# Designing a minibinder against an MqsA family antitoxin

The target is an MqsA family antitoxin from a Chloroflexota type II toxin-antitoxin system, possibly a single domain of the protein. The binder has 90 residues. All structures and binding effects here are model predictions, not experimental findings.

Target sequence: MNRCHFCKGKLSERMTTFLYEDDGQVWIICNVPAFVCEQCGEKEYTQETTHRVLTFLKHPSRPADILHVPTYDLASAL

Starting binder: NLVDLLKNYDGIIEVKIYDKDGKIKYIGYFKNLGKRVLFFFRDASDPDDDLFTIKIFKLEKADDLLKDMIEKVKKGEDIADLKEKYDLIN

Backbone model:
């Protein structure tokens, strides 16, 4: 049985969101199947899913949607 | 060093991390994404573990992370505290 690489907790399979930031931009990969640690929340992936994520990161496809989110500057006096 | 290799190579760099007994504990893979590096690894010490952890972090930290993982494995320690040290969130 697979155990979390970090805390050895039990994993449960569910669909997740893979979020990453690069140079002030955020990319969101939706509907990524993962094994999620019930103790610490770490996500682990099959080889097939890992390959798909790697392929996307190398050659991003056209976005399925664009999210509009507020951003804040900590230096703002207001 | 690993950062220089990643900057000059458009492929995946495989690393094997050995424990104090010379057995492979982790097999990991680094891919340069630009300012970030993709790092994914599996527990090679368990033949039934076929899952990968995937992390994306600052490319400049790749050597330090790898060095810390190697030291943790040689000491028989887990790598849990490296998540916060290197901000490995995704």
């Amino acid at each position: 049985m697979n155990r979390c690489h970090f805390c050895k907790g039990k994993l449960s399979e569910r669909m997740t969101t893979f979020l990453y930031e690069d140079d002030g931009q955020v990319w969101i990969i939706c509907n990524v199947p993962a094994f999620v640690c019930e103790q610490c929340g770490e996500k682990e992936y099959t080889q097939e899913t890992t390959h798909r994520v790697l392929t996307f990161l190398k050659h991003p496809s056209r976005p399925a949607d664009i999210l509009h989110v507020p951003t804040y500057d900590l230096a703002s006096a207001l | 060093n690993l950062v220089d290799l990643l900057k000059n190579y458009d492929g995946i760099i495989e690393v094997k991390i050995y424990d104090k007994d010379g057995k492979i504990k982790y097999i990991g893979y680094f891919k340069n994404l630009g300012k970030r590096v993709l790092f994914f690894f599996r527990d090679a010490s368990d033949p039934d573990d076929d899952l990968f952890t995937i992390k994306i972090f600052k490319l400049e930290k790749a050597d330090d992370l790898l060095k810390d993982m190697i030291e943790k494995v040689k000491k028989g320690e887990d790598i849990a505290d490296l998540k916060e040290k290197y901000d490995l969130i995704n």

The site on the target includes an N-terminal loop (N2, H5, F6), strands bearing aromatic and acidic residues (F18, Y20, E21, D22, F35, E42, E44, Y45), and a helical face (T50, V53, L54, L57, K58). Each candidate is built from, and compared with, the best design so far, called the template. Substitutions always refer to the binder and come in groups, so their individual effects can only be inferred.

## L51→Y/K83→H/L88→H

Binder L51 sits in a loop against target N2, F35, E44, Y45 and T46. In the third helix, K83 packs on target F6 and forms a salt bridge with E42, which L88 only grazes.

With these substitutions in place, the binder is predicted to underperform the template by a wide margin. Y51 loses target E44 and Y45, and H83 offers E42 only a hydrogen bond, though H88 reaches target Y20. A poorly fitting ring and the lost charge pair are both plausible causes.

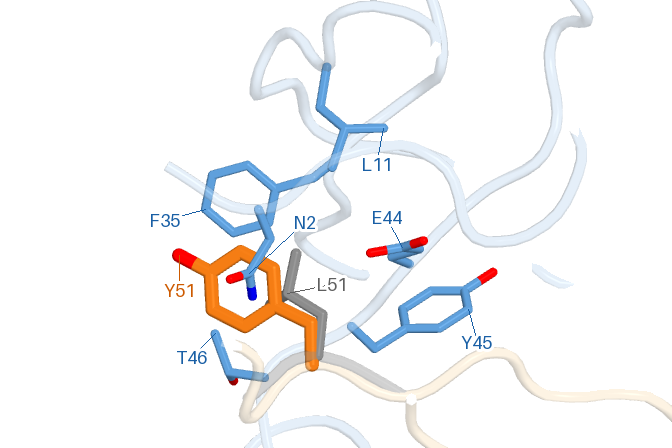
L51→Y beside target N2, F35, E44 and Y45, with the old side chain gray, the new one orange and target residues blue. The close-ups each come from a single predicted structure, whose polar contacts are dashed; some don't hold up in repeat predictions, and the text doesn't count them.

## L38→F/L51→M/N90→S

Binder L38, on the third strand, rests on target L54 and L57. L51 occupies its site by target F35, and the terminal N90 touches target F18 and the K43 backbone.

With this set, the binder is expected to bind more avidly, and it becomes the template. F38 extends its reach to target T50 and V53, while M51 loses Y45 and S90 makes no stable contact. Fuller coverage of the hydrophobic helix face is the likeliest benefit.

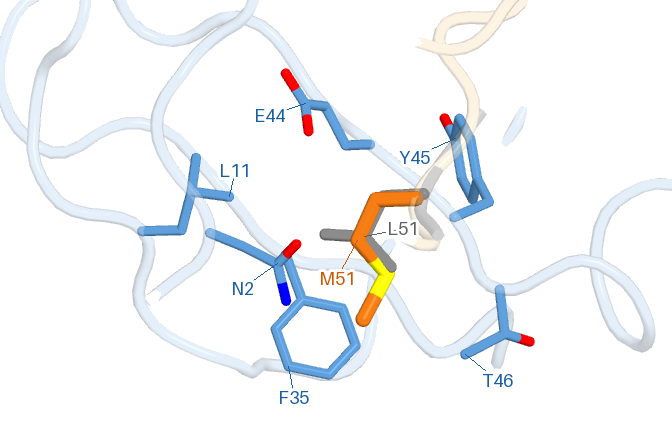
L51→M among target N2, F35, E44, Y45 and T46.

## K31→H/M51→L/Y86→F

Binder K31, on the second strand, lies against target L54 and K58. M51 touches target N2, F35, E44 and T46, and Y86, in the third helix, packs on target F6.

Under these substitutions, predicted affinity moves upward, and all three are carried forward. L51 recovers target Y45, while H31 and F86 keep their predecessors' partners. The restored packing may help, as may having less positive charge near target K58.

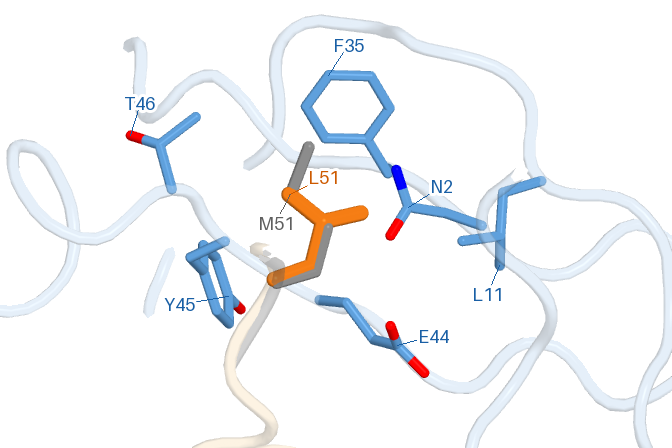
M51→L among target N2, F35, E44, Y45 and T46.

## D49→N/M69→F/F86→Y

Binder D49, in a loop, hydrogen-bonds to target H5 near the like-charged E44. M69, in the second helix, is off the interface, and F86 packs on target F6.

The modelled result for binding is a loss relative to the template. N49 gives up the hydrogen bond, F69 makes no contact, and Y86 leaves target F6, as do binder F41 and K83. A looser hold on the target's N-terminal loop probably outweighs any relief of repulsion.

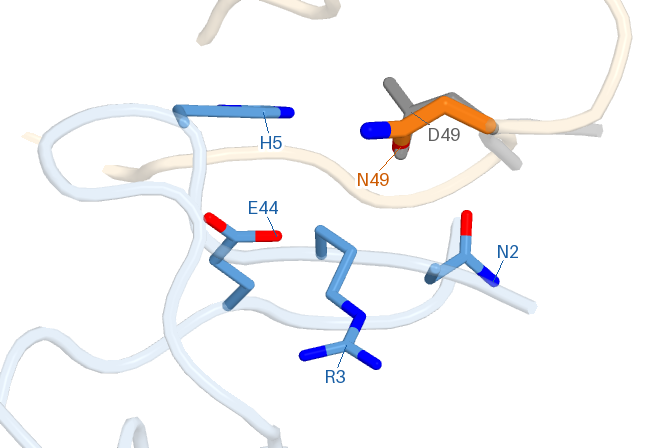
D49→N near target N2, R3, H5 and E44.

## L33→F/I54→L/K55→L

Binder L33, in a loop, touches target Y20 and L57. On the fourth strand, I54 packs on target F18, Y45 and T50, while K55 lies on F6 and pairs with E42.

By the model's reckoning, this candidate is a weaker binder than the template. F33 moves onto target L54, L57 and K58, and binder F38 loses much of that helix. Binder L54 misses target T50, and L55 cannot form the salt bridge. Crowding of F38 and the missing charge could both contribute.

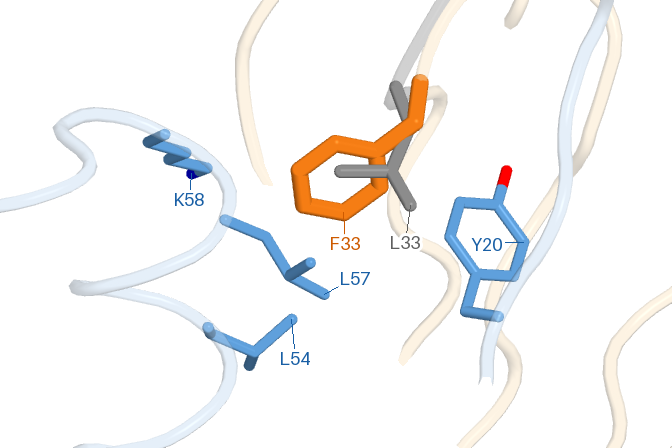
L33→F near target Y20, L54, L57 and K58.

## I12→F/K25→T/I54→F

Binder I12, in a loop, touches target L54, and K25, on the second strand, sits near the like-charged target K8. I54 rests on target F18, Y45 and T50.

The short version: likely no change in binding, so the template stays. F12 adds target H51, T25 removes the charge conflict, and F54 adds target V53. Binder F38 loses V53, however, and other packing slips, so contacts appear to be traded with no net benefit.

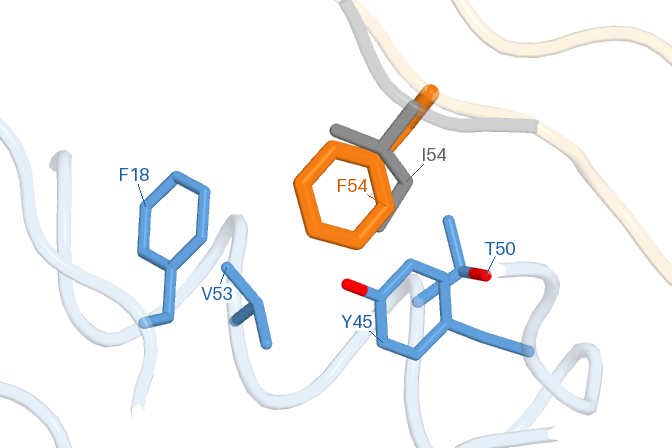
I54→F against target F18, Y45, T50 and V53.

## L33→N/L51→K/A80→K

Binder L33 packs on target Y20 and L57, and L51 on the site around target F35 and Y45. A80, in the third helix, skims target F6.

With these in place, the binder falls far short of the template in predicted binding. N33 hydrogen-bonds to target Y20 but loses L57. K51 hydrogen-bonds to target N2 and packs on L11, F35 and Y45, while K80 reaches F6 and C7. The new bonds probably cannot repay the cost of putting polar groups into hydrophobic surroundings.

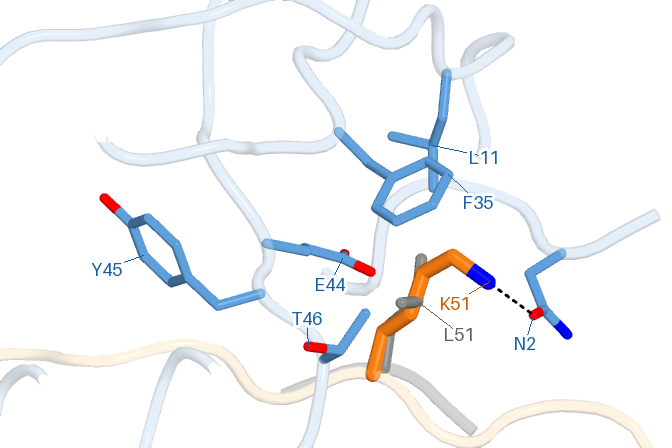
L51→K among target N2, L11, F35 and Y45.

## D48→N/K55→F/K83→H

Binder loop residue D48 brushes target M1 and N2. K55 and K83 both pack on target F6 and form salt bridges with E42, and K83 also touches C40.

With this set, the binder is expected to bind less avidly. N48 stays peripheral. F55 and H83 still touch target F6, but both salt bridges vanish, and binder F41 and F86 leave F6. Lysine seems suited here because its chain covers the ring while its charge meets the glutamate.

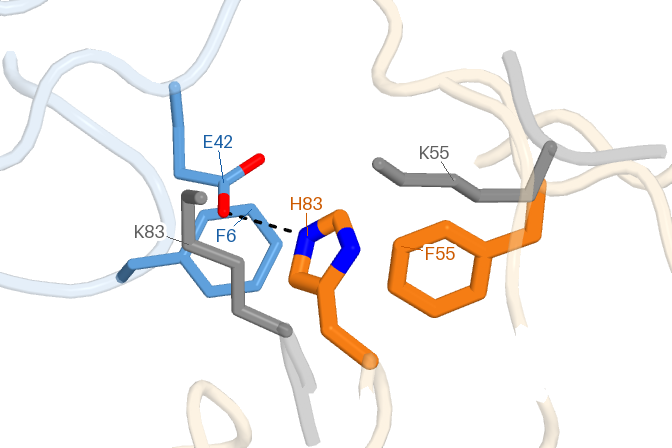
K83→H and K55→F near target F6 and E42, with the old binder laid onto the new pose.

## H31→D/L33→W/F52→I

Binder H31 packs on target L54 and K58, and L33 on Y20 and L57. F52, on the fourth strand, pairs its backbone with target Y45 and touches Q47.

Under these substitutions, computed affinity moves downward. D31 forms a salt bridge with target K58 but loses L54, W33 swaps Y20 for K58, and I52 keeps the backbone bond and adds T50. Binder F38 loses target T50 and V53, again suggesting that a ring at position 33 disturbs it.

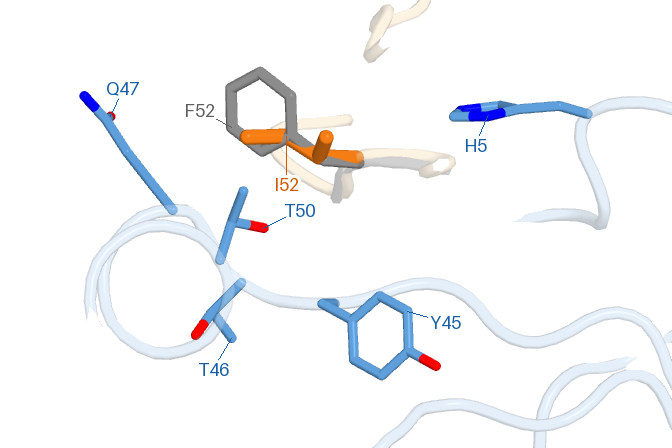
F52→I near target Y45, Q47 and T50.

## H31→K/R36→Y/F38→L

Binder H31 and F38 lie on the target helix, with F38 spanning T50, V53, L54 and L57. R36, on the third strand, forms salt bridges with target E21 and D22.

The predicted result is a loss of binding relative to the template. K31 brings like charge close to target K58, Y36 merely packs on D22, and L38 no longer reaches T50 or V53. Poorer charge matching and thinner helix coverage may each play a part.

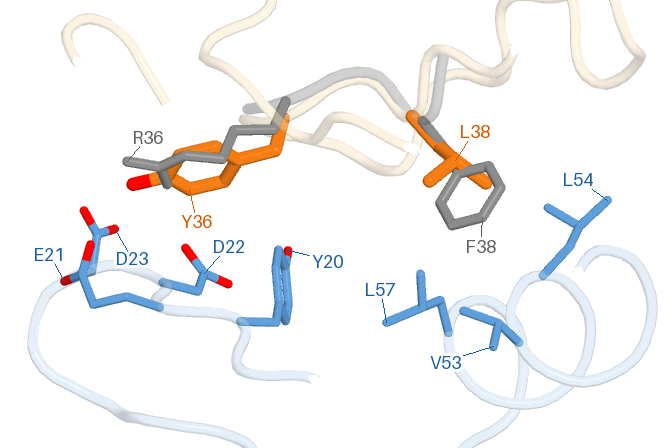
F38→L and R36→Y near target E21, D22, V53, L54 and L57.

## D46→I/T53→H/K83→N

Binder D46, in a loop, grazes target M1. T53, on the fourth strand, hydrogen-bonds to target H5 and packs on F6, while K83 pairs with target E42.

By the model's reckoning, this candidate binds more weakly than the template. I46 remains marginal. H53 keeps target H5 and F6 and adds E42 and E44, and N83 hydrogen-bonds to E42. These extra contacts apparently do not replace the lysine's salt bridge.

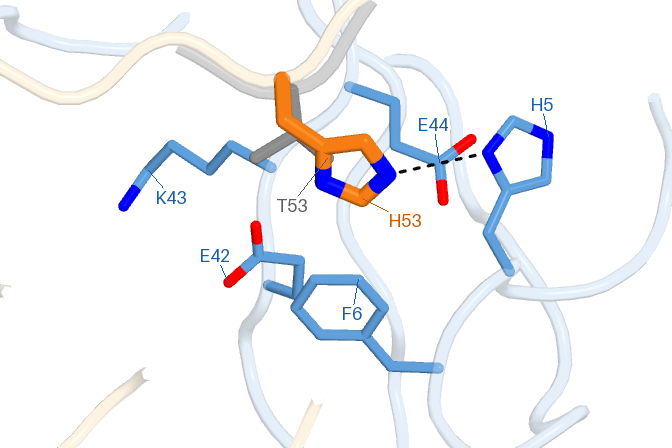
T53→H beside target H5, F6, E42 and E44.

## D46→N/K55→W/I56→V

Binder D46 skims target M1, and K55 engages target F6 and E42. Its strand neighbor I56 packs on target F18 and Y20.

In short: likely worse binding. N46 changes little, W55 keeps target F6 without the salt bridge, and V56 loses F18. Binder F41 and K83 also come off F6. The lost charge and the shorter side chain at 56 are both reasonable suspects.

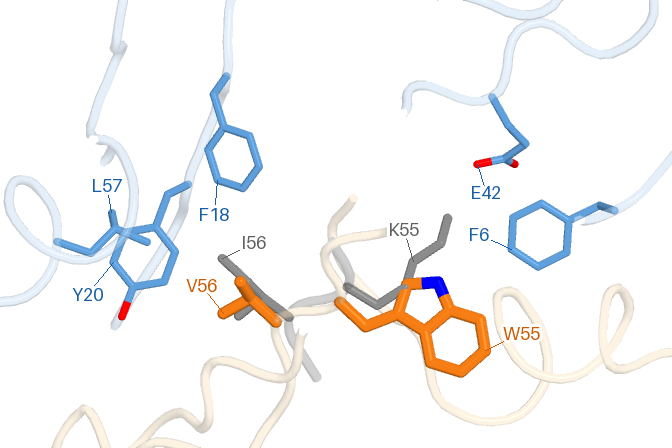
I56→V and K55→W near target F6, F18, Y20 and E42.

## H31→W/L51→D/F52→L

Binder H31 touches target L54 and K58, L51 fills the site between target F35, E44 and Y45, and F52 pairs with the Y45 backbone.

With these in place, the binder is predicted to underperform the template severely. W31 and L52 preserve the old contacts, but D51 packs only on target F35 and sits close to E44. An acid in a hydrophobic site beside another acid is the most likely cause.

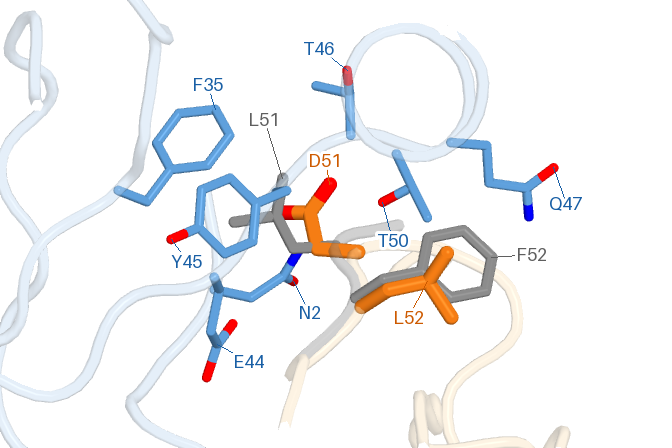
L51→D and F52→L near target F35, E44, Y45 and Q47.

## I79→M/L82→K/K83→Y

Binder loop residue I79 packs on target F6, which L82 in the third helix just brushes. K83 contacts target F6, C40 and E42.

With this set, the binder is expected to hold the target less tightly. M79 keeps target F6, but neither K82 nor Y83 makes a stable contact. Losing the packing and salt bridge of K83 probably accounts for much of the decline.

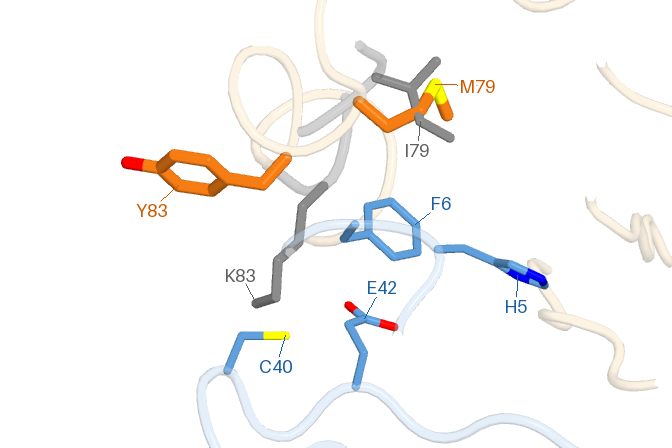
K83→Y and I79→M near target F6, C40 and E42.

## D50→N/F52→Y/A80→K

Binder D50, in a loop, hydrogen-bonds to target N2. F52 meets target Y45 and Q47, and A80 lies at the edge of target F6.

Under these substitutions, predicted affinity stays about level, and the template is kept. N50 loses the bonds to target N2, Y52 reproduces the contacts of F52, and K80 touches target C7. The apparent tolerance of K80 points to N33 or K51 as the cause of the earlier large loss.

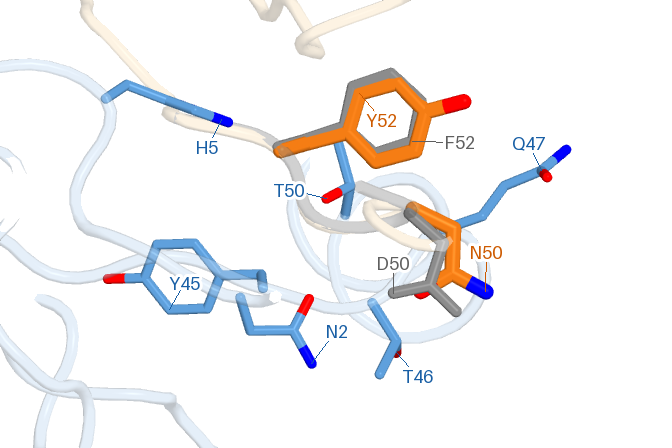
F52→Y and D50→N near target N2, Y45 and Q47.

## L33→F/I56→V/F86→S

Binder L33 packs on target Y20 and L57, I56 on F18 and Y20, and F86 on F6.

The computed result is weaker binding than the template's. F33 again settles on the target helix while binder F38 loses T50, V53 and L54. V56 barely reaches its aromatic partners, and S86 leaves target F6. Hydrophobic packing appears to suffer in all three places.

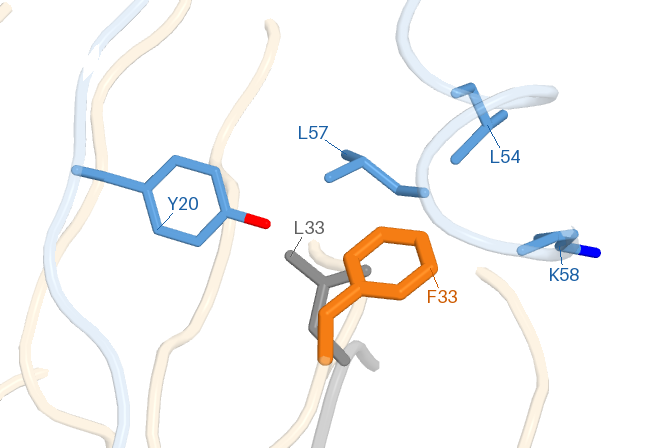
L33→F beside target Y20, L54, L57 and K58.

## F38→N/F41→T/R42→M

On the binder's third strand, F38 covers the target helix, F41 packs on target H5 and F6, and R42 grazes H5.

By the model's reckoning, this candidate is a much weaker binder, and its pose shifts. N38 makes no stable contact, T41 hardly touches target H5, and binder H31 comes off the helix, though M42 packs on H5. Removing both rings probably unseats the binder's sheet.

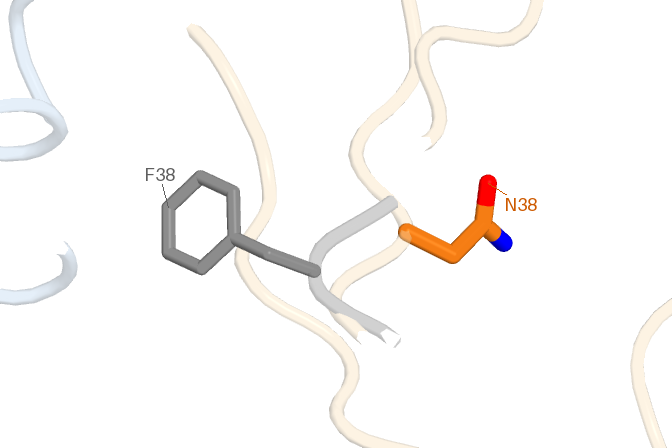
F38→N, with the old binder laid onto the new pose and no target residue near enough to draw.

## The final design

The best design comes from K31→H/M51→L/Y86→F and differs from the start by K31→H/L38→F/Y86→F/N90→S. It is predicted to bind better than the starting binder, with a confidently modelled interface.

Final binder: NLVDLLKNYDGIIEVKIYDKDGKIKYIGYFHNLGKRVFFFFRDASDPDDDLFTIKIFKLEKADDLLKDMIEKVKKGEDIADLKEKFDLIS

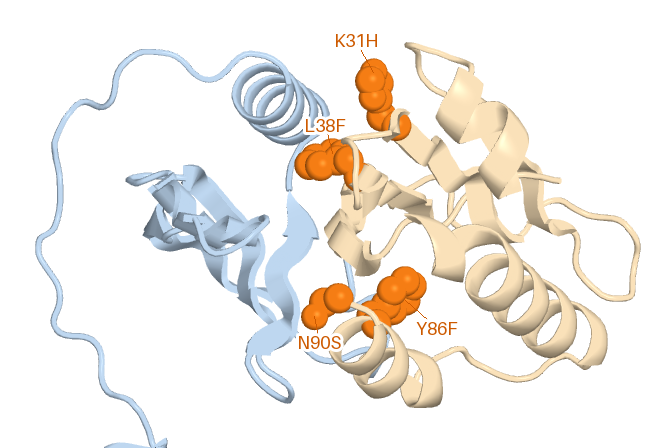
The final complex, with the target pale blue, the binder pale orange and side chains that differ from the start as orange spheres.

## What this target wants

The predictions favor well-fitted hydrophobic side chains: leucine at binder 51 against target F35 and Y45, phenylalanine at 38 across the target helix, leucine at 33 by target Y20 and L57, and isoleucine at 56 on target F18 and Y20. Binder F41, I79 and F86 gather around target F6. Methionine seems tolerable at 51, phenylalanine at 54, and tyrosine at 52, whose backbone pairs with target Y45.

They also favor positive charge facing the target's acids, with binder K55 and K83 at E42 and R36 at E21 and D22. Near target K58, histidine at binder 31 appears preferable to lysine. Binder D49 and T53 supply hydrogen bonds to target H5.

The largest predicted losses accompany a charge or tyrosine at binder 51, or small polar residues at 38 and 41 together. The predictions also argue against rings at 33, valine at 56, and replacing either lysine at 55 or 83, even when the candidate gains contacts elsewhere.